User: Which surface of the target, TrkA domain protein from Actinocatenispora sera, does this nanobody cover?
Target: MHTTRTTVLGVGALYDCQTRDGHHLRVVSEHRGARQLILYAASDRHDAPEKLTVRLAADEADQLADLLRSGSLPDRVAALERRLAALASAERHT
Starting nanobody: QVQLQESGGGLVQAGGSLRLSCAASGNIFSINFMGWYRQAPGKEREFVAAIDWYGDTFYADSVKGRFTISRDNAKNTVYLQMNSLKPEDTAVYYCASNDGDYWGQGTQVTVSS

Modelled complex:
């Protein structure tokens, strides 16, 4: 997924994401922890596309992130440990 | 290398309307976001509204439903339509771009009760 980050003073950070299938979504990370999810209709890009916006409180965004994540916290820690070991091994060979 | 010029400020009665303009010149292709900020005497500068190149708009809660930000790409100009003005909207209004990289000189808006 290709992601571009933009900062908007007084709002927060905006993340524009392009999926491999060509879908465009935006995440707005507000200063106080709320999130907006913006899904854009099929991207013909001739005019402002139709969009659906959902605003999540910080705790709702955390719950959604857990639903999207494929593993438990222990499994994620183990996966991170494997990735760190692989990265450290790659550095020794370069 | 971007210049921002505000216009349209003035004195208006409570309940009235005013339209601010911000014209951008120079290297306008480096601008992703344009926004309005305001500062009342003795207060910190606060966010009012912003619009991006994609047409998404953002508003402070205090102005939602009363203010509308828009842009005219042919003129490289952003507008703030201010309706149902209140005395607490009295401030210097600044146009800014891209995380505060570029700022205008400001325009005074005064709302009398």
């Amino acid at each position: 997924m290709h992601t571009t980050r933009t900062t908007v003073l007084g709002v927060g950070a905006l993340y524009d994401c392009q999926t491999r299938d060509g879908h465009h979504l935006r995440v707005v990370s507000e200063h106080r922890g709320a999130r907006q999810l913006i899904l854009y209709a099929a991207s013909d890009r001739h005019d402002a596309p139709e969009k659906l916006t959902v605003r999540l409180a910080a705790d709702e965004a955390d719950q959604l992130a857990d639903l999207l994540r494929s593993g438990s916290l222990p499994d994620r820690v183990a996966a991170l440990e494997r990735r760190l070991a692989a990265l450290a091994s790659a550095e020794r060979h370069t | 290398q971007v210049q921002l010029q505000e216009s349209g400020g003035g004195l208006v009665q409570a309940g009235g309307s005013l339209r601010l303009s911000c014209a951008a010149s120079g290297n306008i292709f480096s601008i992703n976001f344009m926004g309005w900020y305001r500062q009342a005497p003795g207060k910190e500068r606060e966010f009012v509204a912003a619009i991006d190149w994609y047409g998404d708009t953002f508003y402070a809660d205090s102005v939602k439903g009363r203010f509308t930000i828009s842009r005219d790409n042919a003129k490289n100009t952003v507008y703030l339509q201010m309706n149902s003005l209140k005395p607490e909207d009295t401030a210097v209004y600044y146009c800014a771009s891209n995380d505060g990289d570029y700022w205008g000189q400001g325009t005074q808006v005064t709302v009398s009760s």

Reply: It covers a largely strand-built face with two characters. Target residues Thr6, Val8, Val11, Leu14 and Val28 offer a mostly apolar patch, which the binder meets with Phe33 (CDR1), Phe47 (framework) and Phe58 (CDR2). Beside it lies a polar, positively charged area: Arg26 and Lys51, with Tyr40 close by. There the binder places two CDR2 acids, Asp52 and Asp56. Framework residues Tyr37 and Trp103 rest on the target's Leu9, and Asp99 of CDR3 touches Thr7. Residues are numbered straight along each chain, not by an antibody scheme. The structures and the rankings of binding are all computed, with no experiment behind them.

User: Take a mutant of this starting design, the first running best. Asp56 forms salt bridges with the target's Arg26 and Lys51 and bonds to and packs on Tyr40; Asp99 packs on Thr7. What consequence do p.Asp56Ala and p.Asp99Tyr together have for binding?

Reply: Binding is predicted to become weaker, so the starting design stays the running best. The model gives no trustworthy placement for either new side chain. Alanine has no charge to offer Arg26 and Lys51, which probably matters, but the two mutations came together and the tyrosine may share the blame.

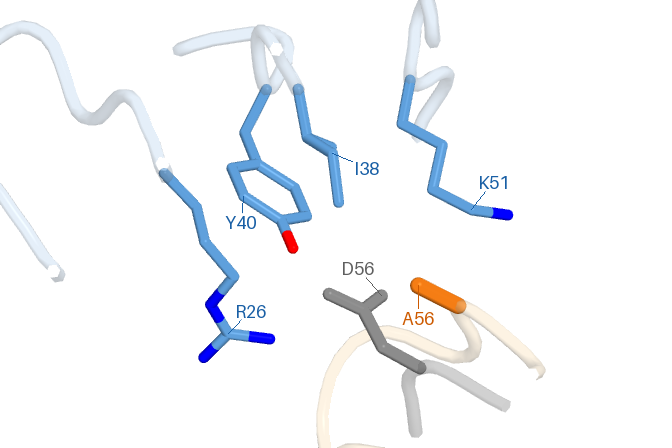
p.Asp56Ala, with the old side chain in gray, the new one in orange and the target's Arg26, Ile38, Tyr40 and Lys51 in blue. Here and below, any dashes link polar atoms that lie close in one sampled model; the text counts only contacts that most of the models share.

User: Asp52 in CDR2 also forms a salt bridge with the target's Arg26. If p.Asp52Thr were made alone, would binding suffer?

Reply: Yes, binding is predicted to suffer, and the starting design is kept. Threonine's new contacts can't be read reliably. It is polar but uncharged, so the likely cost is the salt bridge to Arg26.

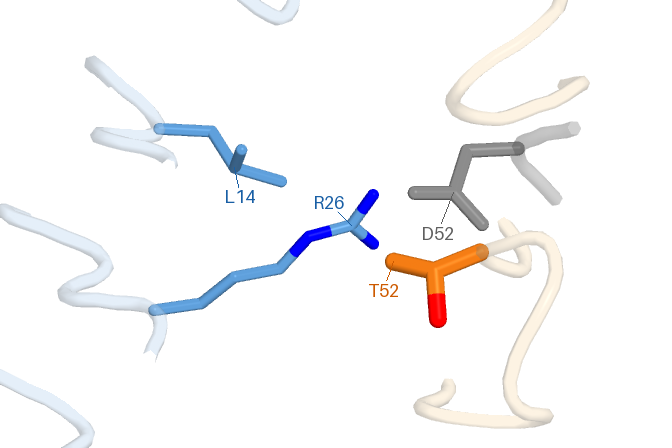
p.Asp52Thr beside the target's Leu14 and Arg26.

User: Phe33 in CDR1 packs on the target's Thr6, Val8 and Leu14, while Asp56 holds Arg26, Lys51 and Tyr40. State how p.Phe33Tyr with p.Asp56Ser alters the interaction.

Reply: The interaction is predicted to be diminished, and the starting design remains the running best. Neither new side chain is placed with confidence. Serine, like alanine, lacks the charge for those salt bridges, a plausible cause; what the tyrosine contributes can't be separated out.

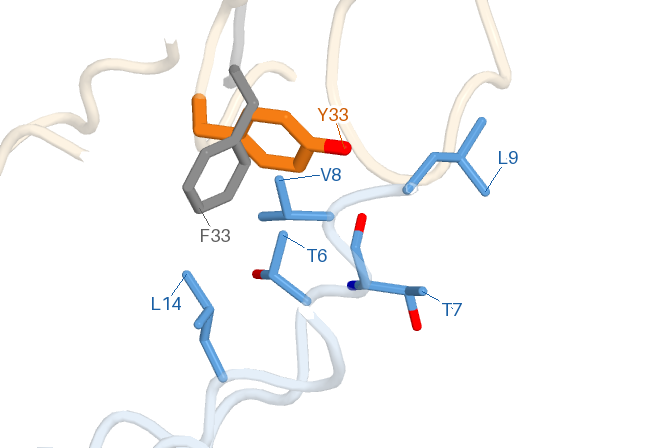
p.Phe33Tyr near the target's Thr6, Thr7, Val8, Leu9 and Leu14.

User: Consider p.Asp52Thr again, now joined by p.Trp53Asp. Asp52 has its salt bridge with Arg26; its CDR2 neighbour Trp53 has no lasting contact with the target. What is the consequence for binding?

Reply: Binding is predicted to become far stronger, and this mutant becomes the running best. Thr52 now hydrogen-bonds to Arg26 and Asp53 forms a salt bridge with it. Tyr54 packs on Arg26, and the backbones of Tyr54 and Gly55 bond to Lys51, while Phe58 leaves Leu14. Since p.Asp52Thr alone was predicted to be harmful, the gain depends on p.Trp53Asp, probably because an idle aromatic gives way to an acid facing an arginine.

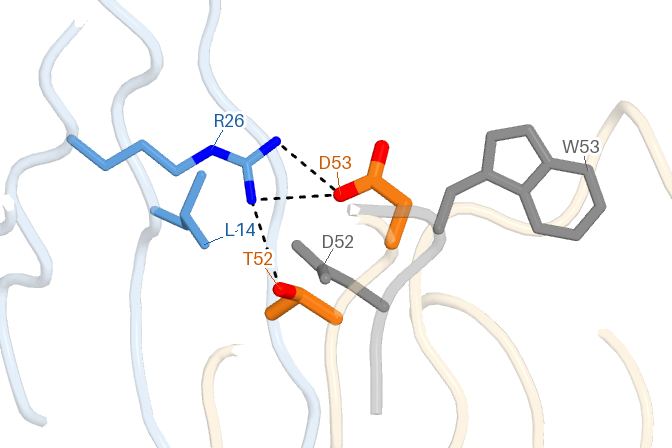
p.Asp52Thr and p.Trp53Asp around the target's Leu14 and Arg26.

User: In the new running best, Tyr54 packs on the target's His24, Arg26 and Tyr40, and its backbone bonds to Lys51. Phe58 packs on Val11, Val28 and Gln36. If p.Tyr54Ser and p.Phe58Ala were made, would binding suffer?

Reply: Yes, severely, by prediction, so the running best is unchanged. The new contacts are too uncertain to describe. Two large aromatic side chains become small ones, which likely strips away packing, though the pair doesn't show which loss costs more.

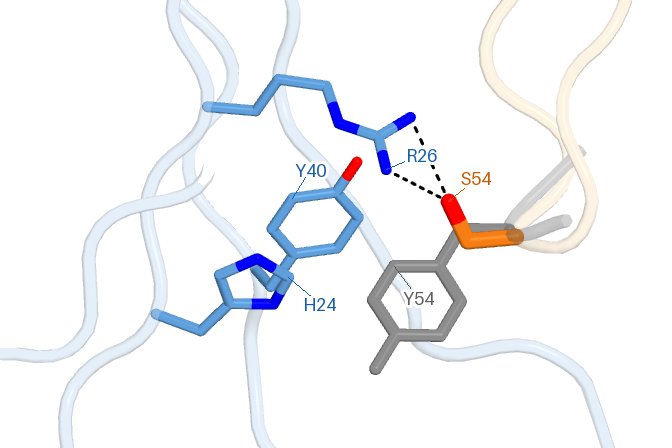
p.Tyr54Ser near the target's His24, Arg26 and Tyr40.

User: Asp56 now also packs on the target's Ile38, besides its salt bridges to Arg26 and Lys51 and its bond to Tyr40. State how p.Asp56Gln with p.Phe58Glu alters the interaction.

Reply: The interaction is predicted to be greatly diminished, and the mutant is dropped. No dependable contacts emerge for either replacement. A likely reason is that position 56 loses its charge while position 58 swaps an apolar ring for a charged chain, but the two effects are not isolated.

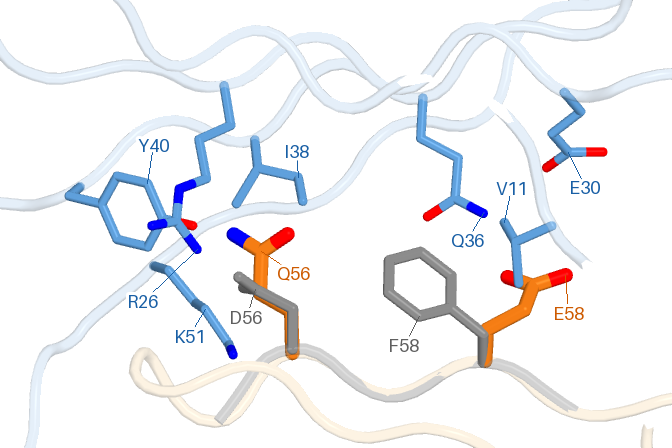
p.Asp56Gln and p.Phe58Glu laid onto the earlier design's pose, with the target's Val11, Arg26, Glu30, Gln36, Ile38, Tyr40 and Lys51.

User: Then change position 56 alone. What consequence does p.Asp56Ile have, given the same contacts for Asp56?

Reply: Binding is predicted to become far weaker, and the running best stands. Isoleucine's own contacts are unclear in the model. It is apolar, so it can't replace either salt bridge or the hydrogen bond to Tyr40, the probable reason for the loss. Here no second mutation clouds the result.

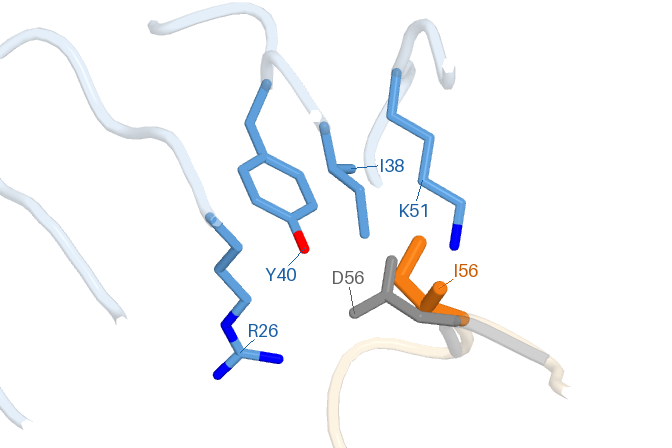
p.Asp56Ile laid onto the earlier design's pose, with the target's Arg26, Ile38, Tyr40 and Lys51.

User: Turn to CDR3, where Asn98 only grazes the target's Thr7 and Leu9. If p.Asn98Met were made, would binding suffer?

Reply: No, it is predicted to hold about steady, and the running best is not replaced. Met98 packs on Val8 and pairs backbone to backbone with Leu9. Meanwhile Phe33 loses its contact with Val8 and Asp99 its contact with Thr7, so gains and losses may roughly cancel.

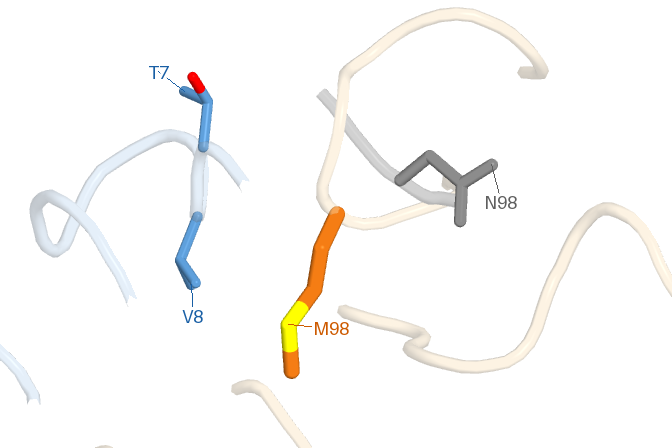
p.Asn98Met near the target's Thr7 and Val8.

User: Phe33 packs on the target's Val8 in the running best, and Asp99 on Thr7. State how p.Phe33Ala with p.Asp99Asn alters the interaction.

Reply: The interaction is predicted to be enhanced, and this mutant is the new running best. Ala33 still packs on Val8. Asn99 keeps its packing on Thr7 and adds a backbone-to-backbone hydrogen bond there; Asn98 gains one with Leu9, while Tyr54's backbone bond to Lys51 disappears. The extra backbone pairing may help, but credit can't be divided between the two mutations.

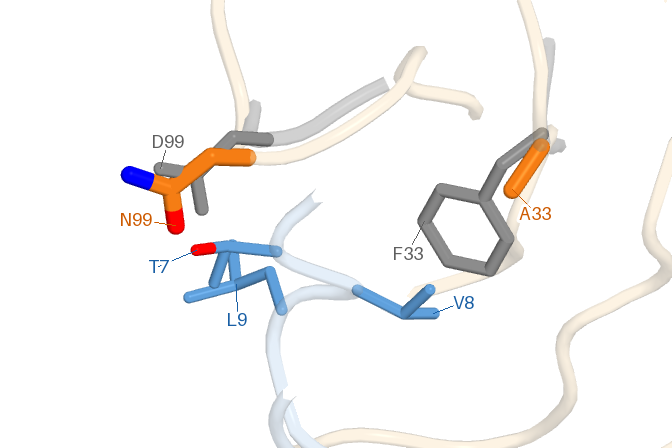
p.Phe33Ala and p.Asp99Asn near the target's Thr7, Val8 and Leu9.

User: Asp53 holds its salt bridge with the target's Arg26. What consequence does p.Asp53Leu have for binding?

Reply: Binding is predicted to become far weaker, and the mutant is set aside. Leu53 finds no lasting contact. Asn32 gains packing on Thr6, but Ala33 leaves Val8 and Gly55's backbone lets go of Lys51. An apolar leucine can't answer Arg26 with a polar contact, which probably explains much of the loss.

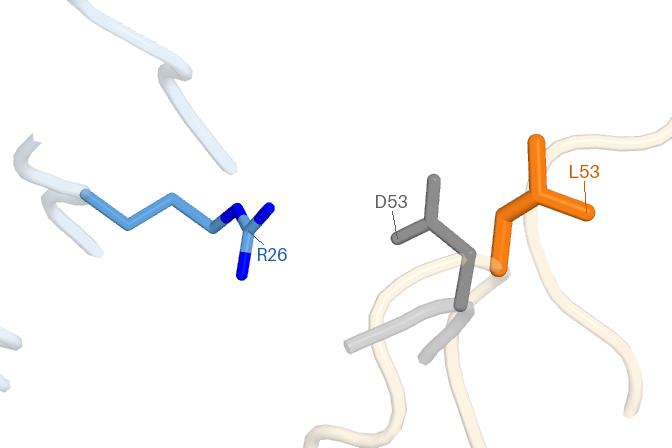
p.Asp53Leu beside the target's Arg26.

User: Asp56 still engages the target's Arg26, Lys51, Tyr40 and Ile38, and Phe58 still packs on Val11, Val28 and Gln36. If p.Asp56Asn and p.Phe58Ser were made, would binding suffer?

Reply: Yes, by a large margin in the predictions, and the running best is retained. The model doesn't settle where the new side chains go. Asparagine is close to aspartate in size but neutral, and serine is small and polar; either change could be responsible.

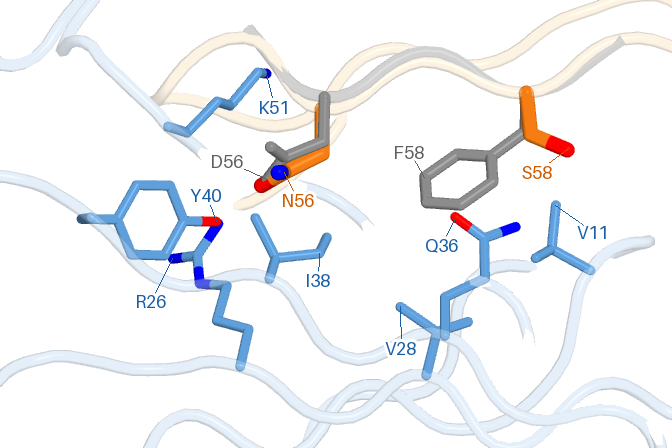
p.Asp56Asn and p.Phe58Ser laid onto the earlier design's pose, with the target's Val11, Arg26, Val28, Gln36, Ile38, Tyr40 and Lys51.

User: Separate them, then, starting with Phe58 and the same three contacts. State how p.Phe58Asn alters the interaction.

Reply: The interaction is predicted to be greatly diminished, so Phe58 stays. Asn58 still packs on Val11 and gains a hydrogen bond to Gln36, but it no longer packs on Val28. Tyr54's backbone regains its bond to Lys51, and the binder's Lys64 comes near the target's Arg55, a like charge. The likeliest cause is that a smaller, polar side chain fills an apolar spot poorly.

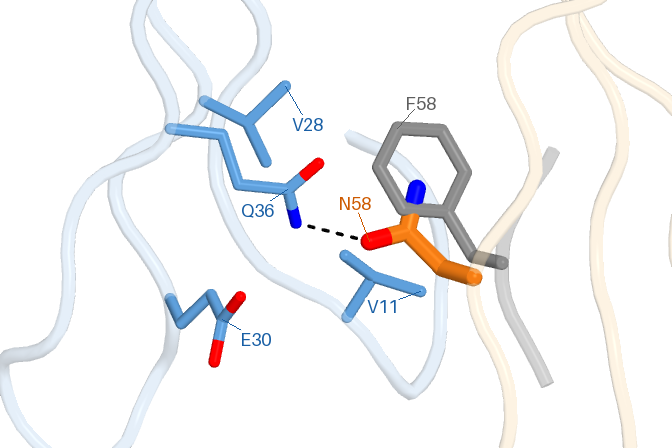
p.Phe58Asn near the target's Val11, Val28, Glu30 and Gln36.

User: Back to Asp53 and its salt bridge with the target's Arg26. What consequence does p.Asp53Asn have?

Reply: Essentially none: predicted binding is about the same, and the running best keeps Asp53. Asn53 exchanges the salt bridge for a hydrogen bond to Arg26. Set beside the leucine mutant, this suggests that a polar partner for Arg26 matters more here than a full negative charge.

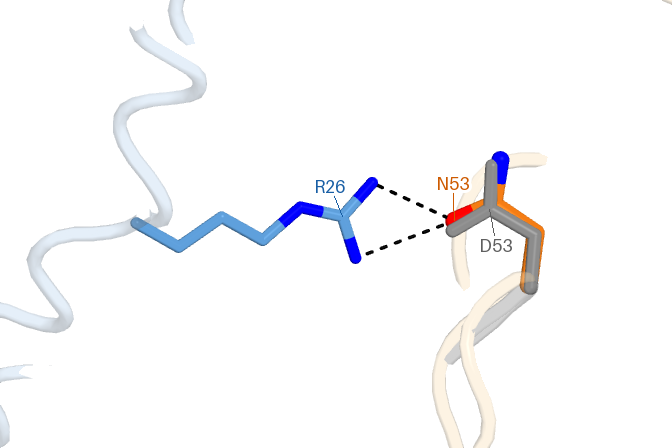
p.Asp53Asn beside the target's Arg26.

User: Asn98 now packs on the target's Thr6 and pairs with Leu9 through its backbone. If p.Asn98Glu were made, would binding suffer?

Reply: No, it is predicted to stay about level, and the running best doesn't change. Glu98 still packs on Thr6 but loses the backbone pairing with Leu9, and Asn99 stops packing on Thr7. These contacts alone would suggest some loss, so they don't explain the steady result.

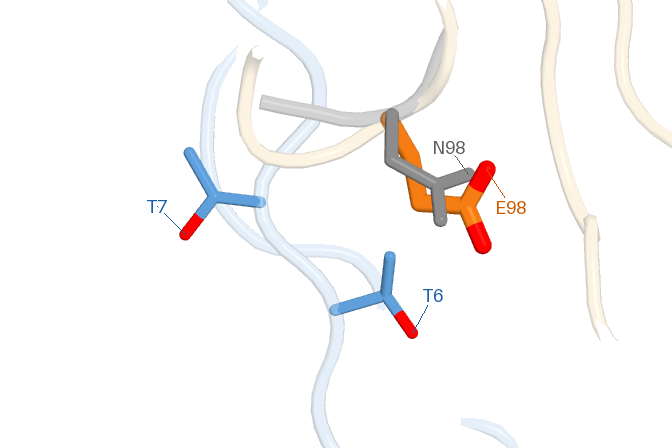
p.Asn98Glu near the target's Thr6 and Thr7.

User: Thr52 hydrogen-bonds to the target's Arg26, and Asn99 packs on and pairs with Thr7. State how p.Thr52Asp with p.Asn99Asp alters the interaction.

Reply: The interaction is predicted to be diminished, and the running best holds. Asp52 forms a salt bridge with Arg26, but Asp53 loses its own, and Asp99 hardly contacts Thr7. Tyr54 trades Tyr40 for Asp16, Phe58 reaches Leu14, Asn98 bonds to the backbone of Thr7, and Ala33 leaves Val8. Placing two acids side by side at 52 and 53 may be unfavorable, though the change at 99 could also contribute.

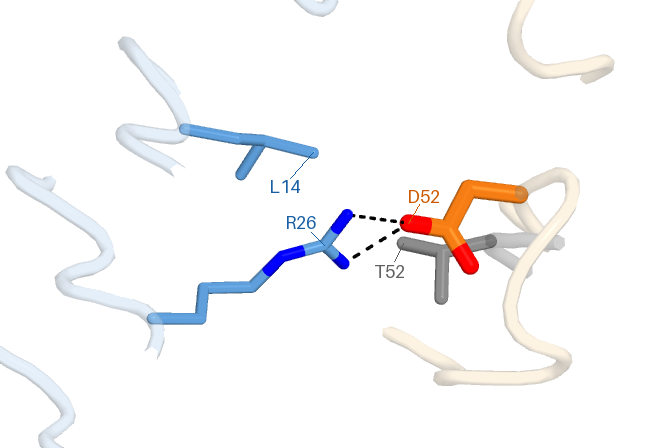
p.Thr52Asp near the target's Leu14 and Arg26.

User: In CDR1, Asn32 makes only slight contact with the target's Thr6. What consequence does p.Asn32Lys have for binding?

Reply: Binding is predicted to become stronger, and this mutant becomes the running best. Lys32 packs on Thr6 and forms a salt bridge with Asp16, which likely outweighs its closeness to the like-charged Arg26. Asn98 gains packing on Val8 and a side-chain bond to the backbone of Thr7, while Asn99 no longer packs on Thr7.

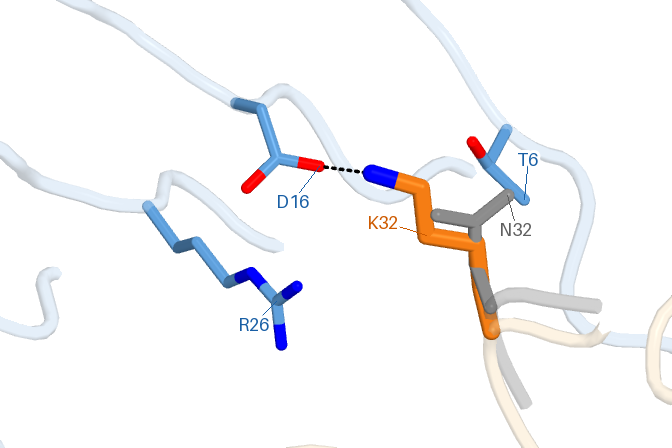
p.Asn32Lys near the target's Thr6, Asp16 and Arg26.

User: Tyr54 now packs on the target's His24, Arg26, Tyr40 and Pro49, and Gly100 in CDR3 brushes Leu9. If p.Tyr54Asn and p.Gly100Lys were made, would binding suffer?

Reply: Yes, heavily, by prediction, and the running best remains. Asn54 packs on and bonds to Tyr40, and its backbone bonds to Lys51, but the packing on His24, Arg26 and Pro49 is gone. Lys100 makes no lasting contact. Asn98 picks up Thr6 but drops its bond to Thr7's backbone; Gly55 loses Lys51, and Asp56 loses its bond to Tyr40. The smaller side chain at 54 probably hurts, but the lysine's share is unknown.

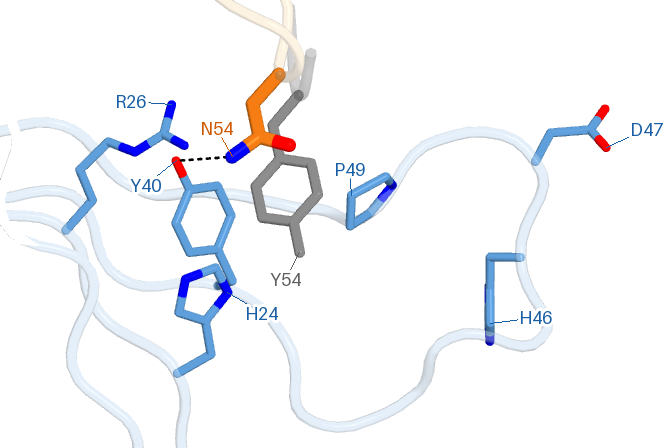
p.Tyr54Asn near the target's His24, Arg26, Tyr40, His46, Asp47 and Pro49.

User: Now isolate position 52, where Thr52 hydrogen-bonds to the target's Arg26. State how p.Thr52Asp alters the interaction.

Reply: The interaction is predicted to be greatly diminished, so Thr52 stays. Asp52 does form a salt bridge with Arg26, and Phe58 reaches Leu14. Yet Lys32 loses its salt bridge with Asp16, and Ala33 its contact with Val8. Repulsion between neighbouring acids at 52 and 53 is a plausible cause.

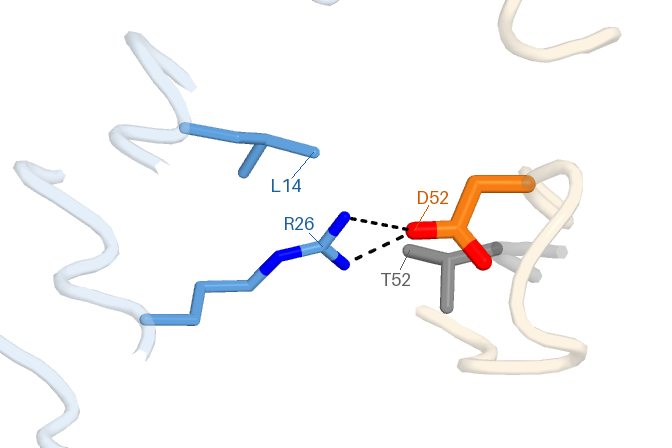
p.Thr52Asp near the target's Leu14 and Arg26, with Lys32 present in the binder.

User: Asp56 has its salt bridges to the target's Arg26 and Lys51, its bond to Tyr40, and packing on Ile38 and Lys51. What consequence does p.Asp56Asn have by itself?

Reply: Binding is predicted to become far weaker, and the running best is kept. Asn56 retains only a hydrogen bond to Arg26, and Gly55's backbone bond to Lys51 is lost too. Asparagine is nearly the same size, so the missing negative charge is the likely reason.

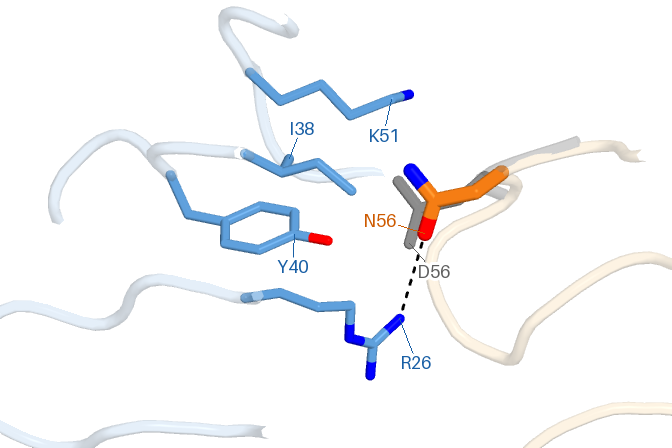
p.Asp56Asn near the target's Arg26, Ile38, Tyr40 and Lys51.

User: Which design comes out on top, and what does this target want from a binder?

Reply: The overall best is the p.Asn32Lys mutant, which also carries p.Phe33Ala, p.Asp52Thr, p.Trp53Asp and p.Asp99Asn. It is predicted to bind far better than the starting design, with moderate confidence in its interface.
Final nanobody: QVQLQESGGGLVQAGGSLRLSCAASGNIFSIKAMGWYRQAPGKEREFVAAITDYGDTFYADSVKGRFTISRDNAKNTVYLQMNSLKPEDTAVYYCASNNGDYWGQGTQVTVSS

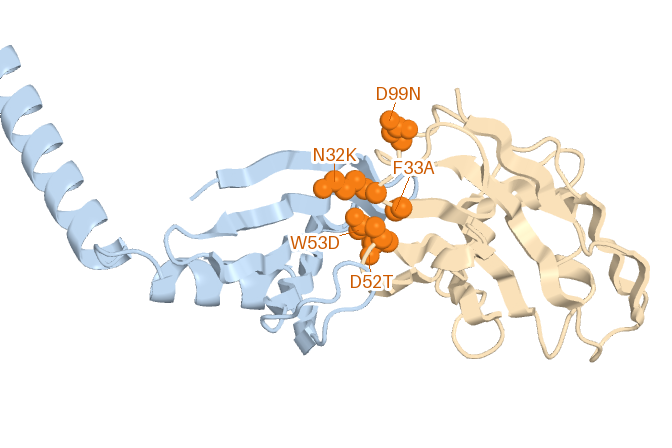
The whole final complex, with the target in pale blue, the binder in pale orange and the side chains that differ from the start as orange spheres.

User: Position by position, what should a designer take from this?

Reply: The predictions favor an aspartate at 56 above all, facing the target's Arg26 and Lys51: every replacement tried there ranked worse, including isoleucine and asparagine on their own. At 58 they favor a large apolar ring over Val11 and Val28; asparagine alone failed badly, and small or charged substitutes failed in company. Tyr54 looks valuable for its broad packing, but it was only changed alongside other residues.

Around Arg26, position 53 wants a polar side chain, aspartate or asparagine, and not leucine. With Asp53 in place, threonine suits 52 better than a second acid. At 32, lysine is favored, near the target's Asp16.

CDR3 looks more forgiving at 98, where methionine and glutamate changed little. Alanine at 33 and asparagine at 99 are acceptable together, but their separate effects are unknown. What to avoid, then, is removing the charge at 56, putting a small or polar residue at 58, or adding an acid beside Asp53 merely to gain another salt bridge.